The binder covered a largely helical surface of a DinB-like domain-containing protein, where hydrophobic side chains lay among histidines and other polar or charged residues, bordered by loops.

Target sequence: MTETQMLINQTADAYQWINKLVETVPFEKWKIIPPTVESSIDWQLGHLIISQYFHSILVIRGHQMDILQQLPIREYSDLFTQSEPSQSVGKVASAKLLADLRVMQQKSLAVLTTLQVWELDHRLEPTPTAHPIATTKREAIDWNIKHTMYHCGQIGLIKRVVDKRHDFGLRVAK

Starting sequence of the 78-residue minibinder: SNFTKDDRAVIRRILKKMKKFLAKYPQYRAEQQRFHDELMEIIRESPPEERLEFLEEVETALDQFNDLNSGEYKAKFF

Predicted structure:
């Protein structure tokens, strides 16, 4: 397995964890902001749309015309990175956030499959805001995986409060 | 050939926005060329009944590009 294929598999696995965490939660519960967490499933998904665009697409291959034509990137950046979660309530349908996340994740994986292994050591494509951690494309892809899994943890906590503890089916005896 | 008033208005807005943005941010000339190429393709190739929708999609993408790359916008990543 090449290093590039390993990164693609890890990215796809992280994306699958997000999808499994939320697929059983009724959309009306996605809007709840528990005081102890100060975030919602809606906000988490909107945040992941934007973070996955920046960390796995923008700094890898630059802005994508099809994404900018199809998804409201500026609106989502304002609602799900710049503003408090309470400001996002009622602004975007939960079903639309889920559909847009799937579009972004498909585009993310498509972009990563175009990479040759020697490109992993290349510097990031320039952006107005510097990447907080990565200097190479390998590091940005790695960061996207880690950041996605960090938010899986947050979604899991929100899910316990607004719905119930997530069951991945890992232990039948329980 | 049969450009409507609405088609011409959107085309004019796109071209004006591109000129204004490049005057302030000339470093984005290559990226703006992509929007111009898409605009020309729509003008040349699109059926009249679909043209306005495609023009508005290009304007949407251009607006987002310009907003995200203006010096006044500071995206935060967590």
């Amino acid at each position: 397995m090449t290093e590039t294929q390993m990164l693609i598999n890890q990215t796809a696995d992280a994306y699958q964890w997000i999808n499994k965490l939320v697929e059983t939660v009724p959309f009306e519960k996605w809007k709840i902001i528990p005081p102890t967490v100060e975030s919602s499933i809606d906000w988490q998904l909107g945040h992941l749309i934007i973070s996955q665009y920046f960390h796995s697409i923008l700094v890898i291959r630059g802005h994508q015309m099809d994404i900018l034509q199809q998804l409201p990137i500026r609106e989502y950046s304002d609602l799900f990175t710049q503003s408090e979660p309470s400001q996002s309530v009622g602004k975007v349908a939960s079903a639309k956030l889920l559909a847009d996340l799937r579009v972004m994740q498909q585009k993310s994986l498509a972009v990563l499959t175009t990479l040759q292994v020697w490109e992993l050591d290349h510097r990031l494509e320039p952006t107005p805001t510097a990447h907080p951690i990565a200097t190479t494309k390998r590091e940005a892809i790695d960061w996207n995986i880690k950041h996605t899994m960090y938010h899986c943890g947050q979604i899991g906590l929100i899910k316990r409060v607004v719905d119930k503890r997530h069951d991945f089916g890992l232990r039948v005896a329980k | 050939s049969n450009f409507t008033k609405d088609d011409r208005a959107v085309i004019r807005r796109i071209l004006k926005k591109m000129k204004k943005f490049l005057a302030k941010y000339p470093q984005y000339r290559a990226e703006q060329q992509r929007f111009h190429d898409e605009l020309m393709e729509i003008i040349r190739e699109s059926p009249p009944e679909e043209r306005l929708e495609f023009l508005e999609e290009v304007e949407t993408a251009l607006d987002q590009f310009n907003d995200l790359n203006s010096g006044e916008y500071k995206a935060k990543f967590f």

All structures and binding effects described here were predicted by computation, and none was measured.

In the starting complex, binder helix 3 lay along the target segment from His63 to Arg74, and helix 2 touched target Met65. The binder's C-terminal loop reached a neighbouring patch that included target Phe54, Ser77, Asp78, Thr81 and Gln82. Each step made one or more replacements in the current lead, meaning the best binder so far.

In step 1, p.Phe35Tyr conferred improved predicted binding relative to the starting design. This helix 2 residue rested against target Met65 with either ring, and the added hydroxyl showed no hydrogen bond to the target. Elsewhere, binder Gln64 gained packing against target Leu68, while binder Asn69 eased away from target Pro128. A subtle reseating of the helices may account for the gain. The variant became the current lead.

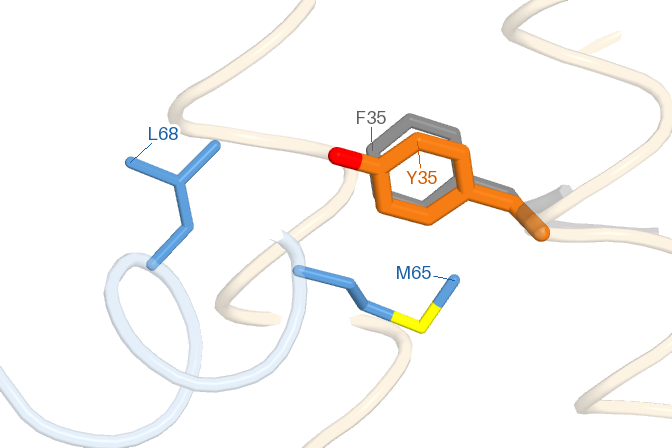
The p.Phe35Tyr site with target Met65 and Leu68, showing the old side chain in gray, the new one in orange and target residues in blue. Here and below, any dashes link polar atoms that lie close in one sampled model; the description keeps to bonds found in a majority of the models.

In step 2, predicted binding after p.Asp67Glu and p.Lys76Ser was greatly reduced. On binder helix 3, Glu67 kept the salt bridge to target Arg74 but lacked the aspartate's packing against it. In the binder loop, Lys76 had leaned on target Gln82 and made a backbone hydrogen bond to target Thr81, whereas the short serine only grazed them. Binder Tyr73 also lost its hydrogen bond to target Asp78. Either replacement could have been responsible, and neither was kept.

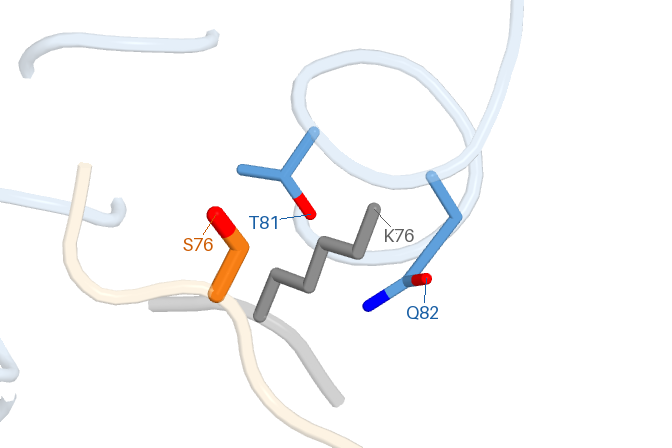
The p.Lys76Ser site with target Thr81 and Gln82.

In step 3, the model indicated that p.Gly71Asp diminished binding. Neither residue at this loop position made a lasting contact with the target, although target Met65 exchanged binder Glu38 for binder Phe65 as a packing partner. The contacts offered no clear explanation. Glycine permits backbone angles that other residues adopt less readily, which may have helped the chain turn out of helix 3. Gly71 was retained.

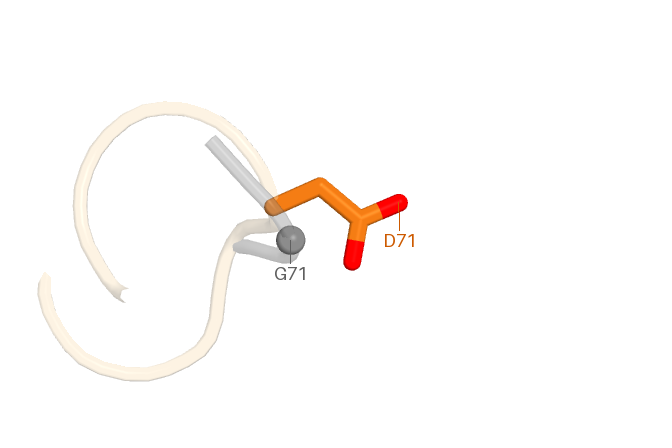
The p.Gly71Asp site, with no target residue near enough to be drawn.

In step 4, the p.Lys76Gln variant was predicted to bind far worse than the current lead. Glutamine lay against target Thr81, but the backbone hydrogen bond to that residue and the packing on target Gln82 were gone. Neighbouring binder Ala75 also lost its backbone hydrogen bond to target Thr129. Lysine's reach or positive charge, which both glutamine and serine lack, may have helped to position the loop. The replacement was discarded.

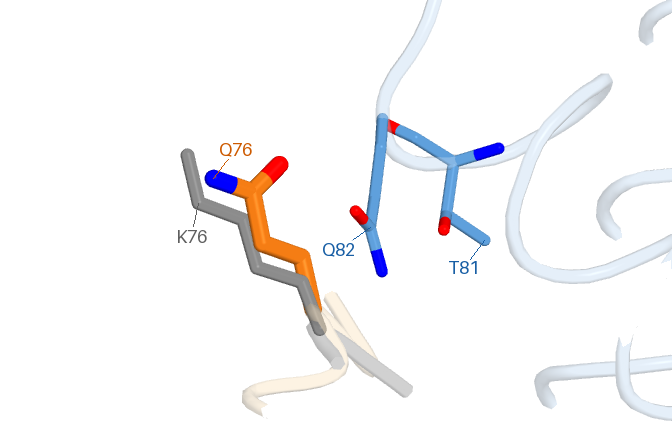
The p.Lys76Gln site beside target Thr81 and Gln82.

In step 5, the modelled complex suggested that p.Tyr73Glu with p.Lys76Gln loosened binding considerably. Binder Tyr73 had lain against target Arg74 while hydrogen bonding to target Ser77 and Asp78. Glutamate held none of these contacts, plausibly because it lacked the ring and brought a negative charge near that aspartate. Binder Gln76 kept the backbone hydrogen bond to target Thr81 this time. Since p.Lys76Gln had been very costly alone, the share due to the tyrosine was unresolved, and the current lead stood.

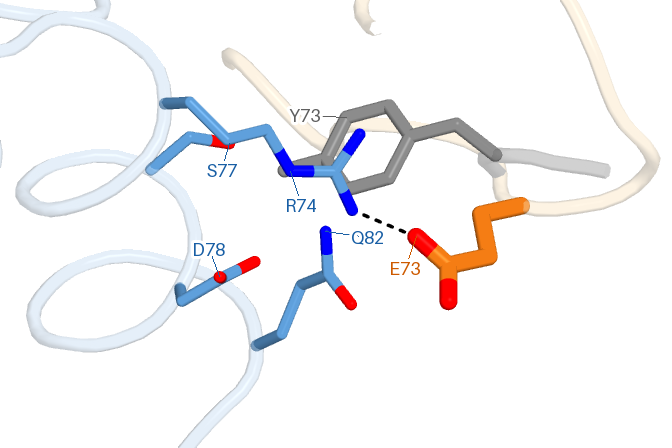
The p.Tyr73Glu site with target Arg74, Ser77, Asp78 and Gln82.

In step 6, the net result of p.Asp67Met was much poorer predicted binding. Methionine still packed against target Arg74 but, being uncharged, could not form the aspartate's salt bridge. Binder Leu68 also lost contact with that arginine, and a new hydrogen bond from binder Tyr35 to the backbone of target His63 evidently did not compensate. This suggested that charge pairing mattered at binder position 67 beyond packing alone. Asp67 stayed.

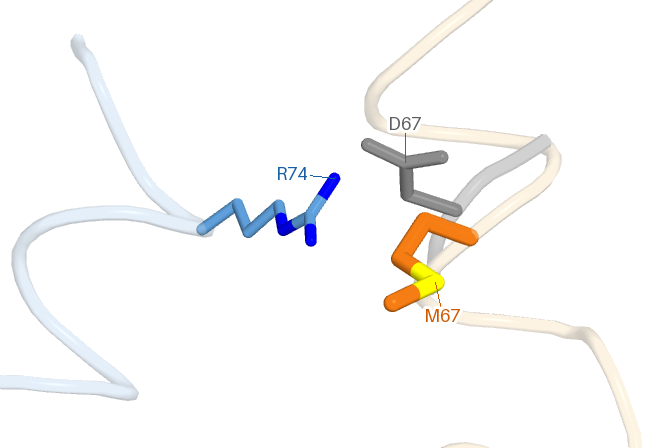
The p.Asp67Met site with target Arg74.

In step 7, p.Asn69Asp conferred sharply diminished predicted binding, judged against the current lead. Binder Asn69, on helix 3, only brushed target His63 and Pro128 in that lead, although it had hydrogen bonded to the histidine in the starting design. The variant could not be placed reliably on the target, so its contacts were unknown. Aspartate is nearly the same shape as asparagine, which pointed to the added charge or the lost hydrogen bond donor as a possible cause. The replacement was dropped.

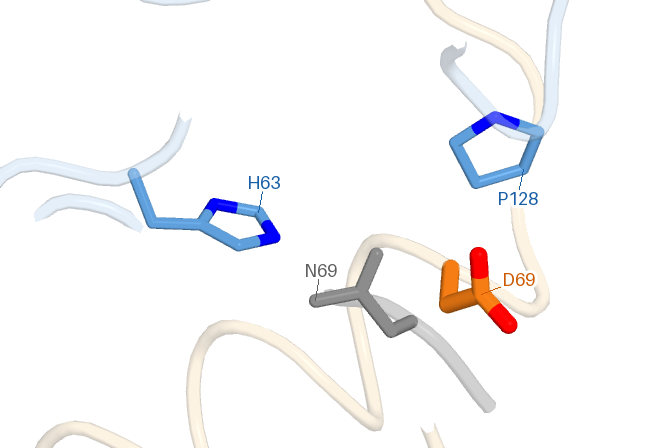
The p.Asn69Asp site with target His63 and Pro128.

In step 8, computed binding after p.Ala75Gln and p.Lys76Gln was strongly reduced. Binder position 75 traded its backbone hydrogen bond to target Thr129 for packing on target Phe54. Binder Gln76 touched target Thr81 and Gln82 but lacked the backbone hydrogen bond to the threonine. Binder Phe77 left target Ile50 and met target His55, Val59 and His131, consistent with a rearranged loop. The added packing did not rescue p.Lys76Gln, and the effect of p.Ala75Gln alone remained unknown. Neither was carried forward.

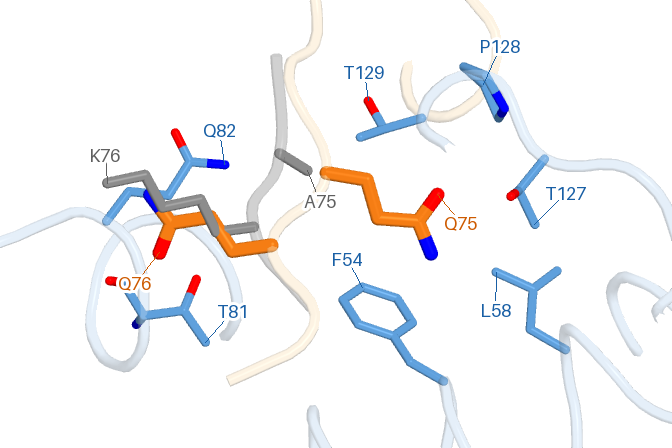
The p.Ala75Gln and p.Lys76Gln sites with target residues including Phe54, Thr81, Gln82 and Thr129.

In step 9, according to the model, p.Ala61Ile greatly diminished binding. The methyl group of binder Ala61, on helix 3, had sat against target Leu68 and Gln69. No dependable arrangement of the complex emerged with isoleucine. Its bulkier, branched side chain probably did not fit where the helices approached closely, and the current lead kept alanine.

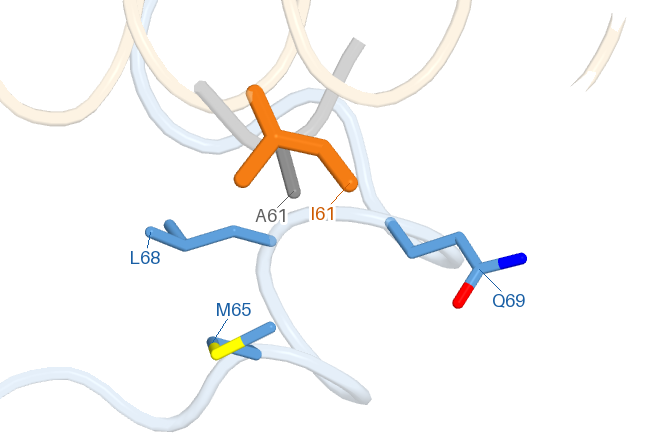
The p.Ala61Ile site with target Met65, Leu68 and Gln69.

In step 10, the variant carrying p.Glu41Lys and p.Glu57Lys was predicted to bind better than the current lead. Binder position 41, on helix 2, had no stable target contact before or after, while position 57, on helix 3, lay against target Gln69 with either side chain. Binder Tyr73 lost its hydrogen bond to target Asp78, so the contacts did not explain the gain. The charge reversals may have improved longer-range electrostatics, but neither could be credited separately. Both entered the current lead.

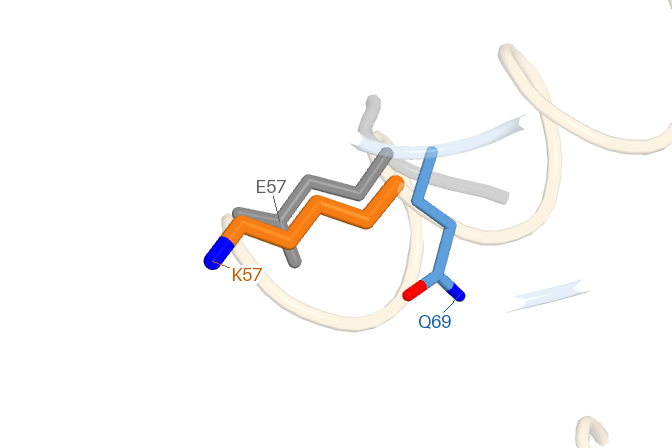
The p.Glu57Lys site with target Gln69.

In step 11, modelling suggested that p.Gln64Ser with p.Asp67Lys loosened binding severely. From helix 3, binder Gln64 had hydrogen bonded to the backbone of target Leu68, Leu71, Ile73 and Arg74, while binder Asp67 paired with that arginine's side chain. The variant's position on the target was uncertain. Serine was presumably too short to span the backbone site, and lysine would be expected to repel the arginine, though these effects were not separated. Both replacements were set aside.

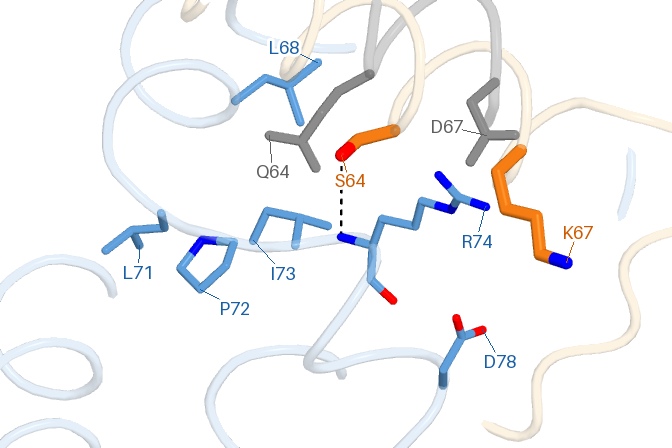
The p.Gln64Ser and p.Asp67Lys sites with target Leu68, Leu71, Pro72, Ile73, Arg74 and Asp78.

In step 12, the outcome of p.Asp63Thr was improved predicted binding. Neither aspartate nor threonine at this helix 3 position engaged the target consistently, but binder Tyr73 regained its hydrogen bond to target Asp78. The benefit was probably indirect, perhaps arising from the removal of a negative charge beside the contact face. The replacement was carried forward.

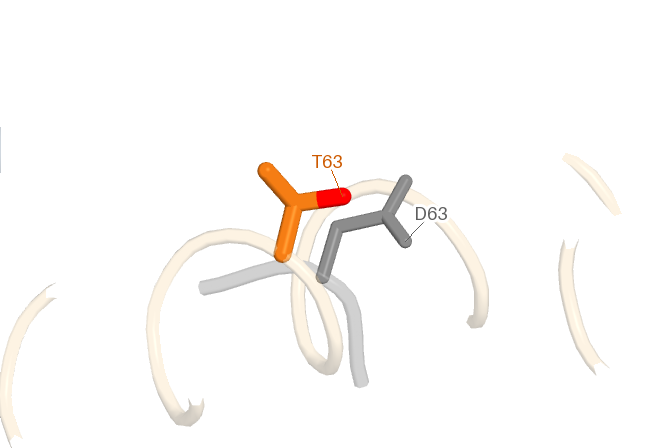
The p.Asp63Thr site, with no target residue close enough to show.

In step 13, p.Gln64Lys conferred far weaker predicted binding than that of the current lead. Lysine kept the packing on target Leu68 and the hydrogen bond to its backbone, but lost the glutamine's bonds to the backbone of target Leu71, Ile73 and Arg74. Binder Ala61 also shifted from target Leu68 to target Met65. A glutamine amide both donates and accepts hydrogen bonds, whereas a lysine side chain only donates, so this site appeared to need both abilities at the proper reach. Gln64 was retained.

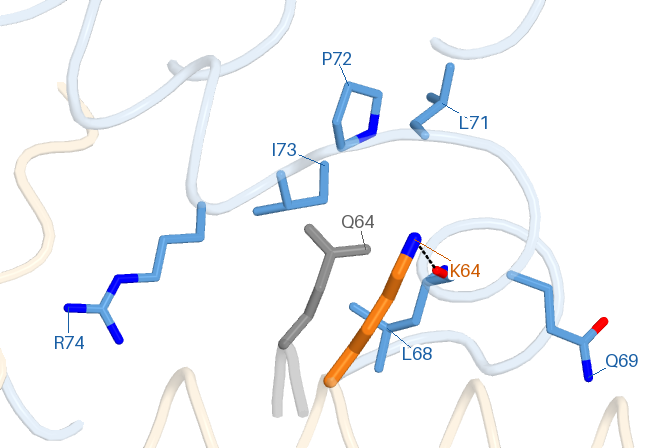
The p.Gln64Lys site with target Leu68, Gln69, Leu71, Pro72, Ile73 and Arg74.

In step 14, expected binding after p.Leu68Lys was much reduced. Binder Leu68, on helix 3, had nestled against target His63, Ile73 and Arg74, and the lysine variant yielded no trustworthy placement. A positive charge was probably poorly tolerated in a partly hydrophobic site next to an arginine. The current lead was unchanged.

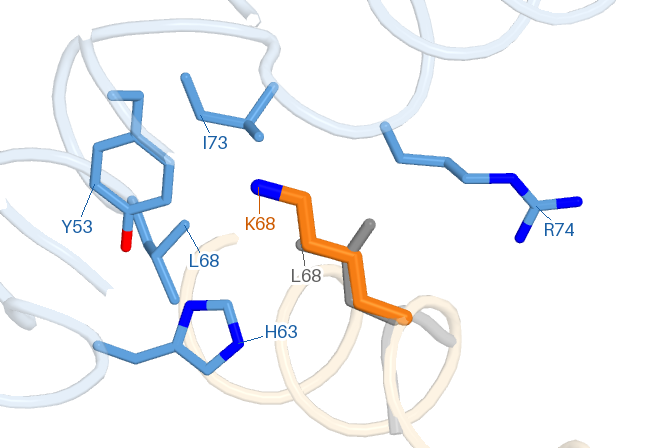
The p.Leu68Lys variant laid onto the earlier design's pose, with target Tyr53, His63, Leu68, Ile73 and Arg74.

In step 15, the model indicated that p.Leu68Tyr with p.Phe77Tyr greatly diminished binding. Binder Tyr68 kept contact with target His63 but met target Leu58 in place of Ile73 and Arg74. Binder position 77 left target Phe54 and His55 for target Trp43, Thr81, Ser83 and Glu84, and binder Tyr73 lost its hydrogen bonds to target Ser77 and Asp78. The loop had apparently moved to a less favorable position, though either tyrosine might have displaced it. Neither was kept.

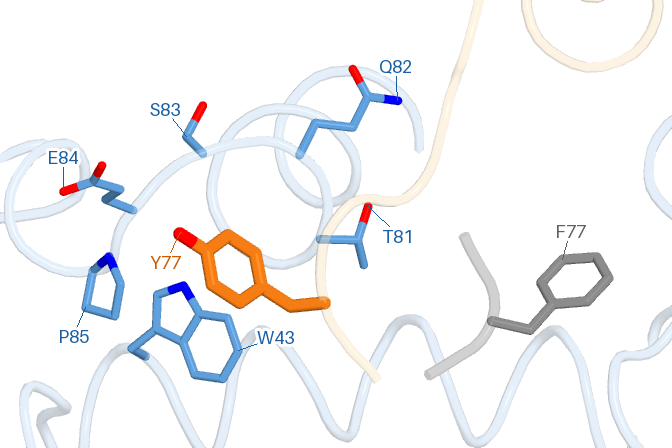
The p.Phe77Tyr site, with the old binder laid onto the new pose and target residues including Trp43, Thr81, Ser83 and Glu84.

The best design overall was that of step 12, which carried p.Phe35Tyr, p.Glu41Lys, p.Glu57Lys and p.Asp63Thr. It was predicted to bind far better than the starting design, and its interface was modelled with confidence.

Final sequence: SNFTKDDRAVIRRILKKMKKFLAKYPQYRAEQQRYHDELMKIIRESPPEERLEFLEKVETALTQFNDLNSGEYKAKFF

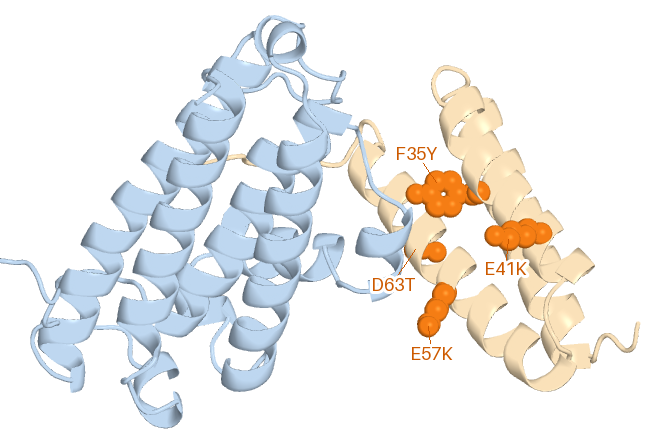
The whole final complex, with the target in pale blue, the binder in pale orange and side chains that differ from the start as orange spheres.

Against this target, the predictions favored a binder anchored by helix 3. That helix offered a small Ala61 against target Leu68 and Gln69, a Gln64 amide for the target backbone between Leu68 and Arg74, and an acidic Asp67 for target Arg74. It also placed an aliphatic Leu68 against target His63 and Ile73, and a neutral Asn69 beside the same histidine. In the binder loop, the predictions favored a flexible Gly71 and a long, basic Lys76. The best design also kept aromatic Tyr73 by target Arg74, Ser77 and Asp78, and Phe77 on target Phe54, though neither was varied alone.

Predicted gains came from the margins of the binder's interface: tyrosine at position 35, lysines at 41 and 57 taken together, and threonine at 63. The changes to avoid were bulk at binder position 61, loss of the amide at 64 or the acid at 67, positive charge at 68, negative charge at 69 or 71, and a shorter, neutral side chain at 76.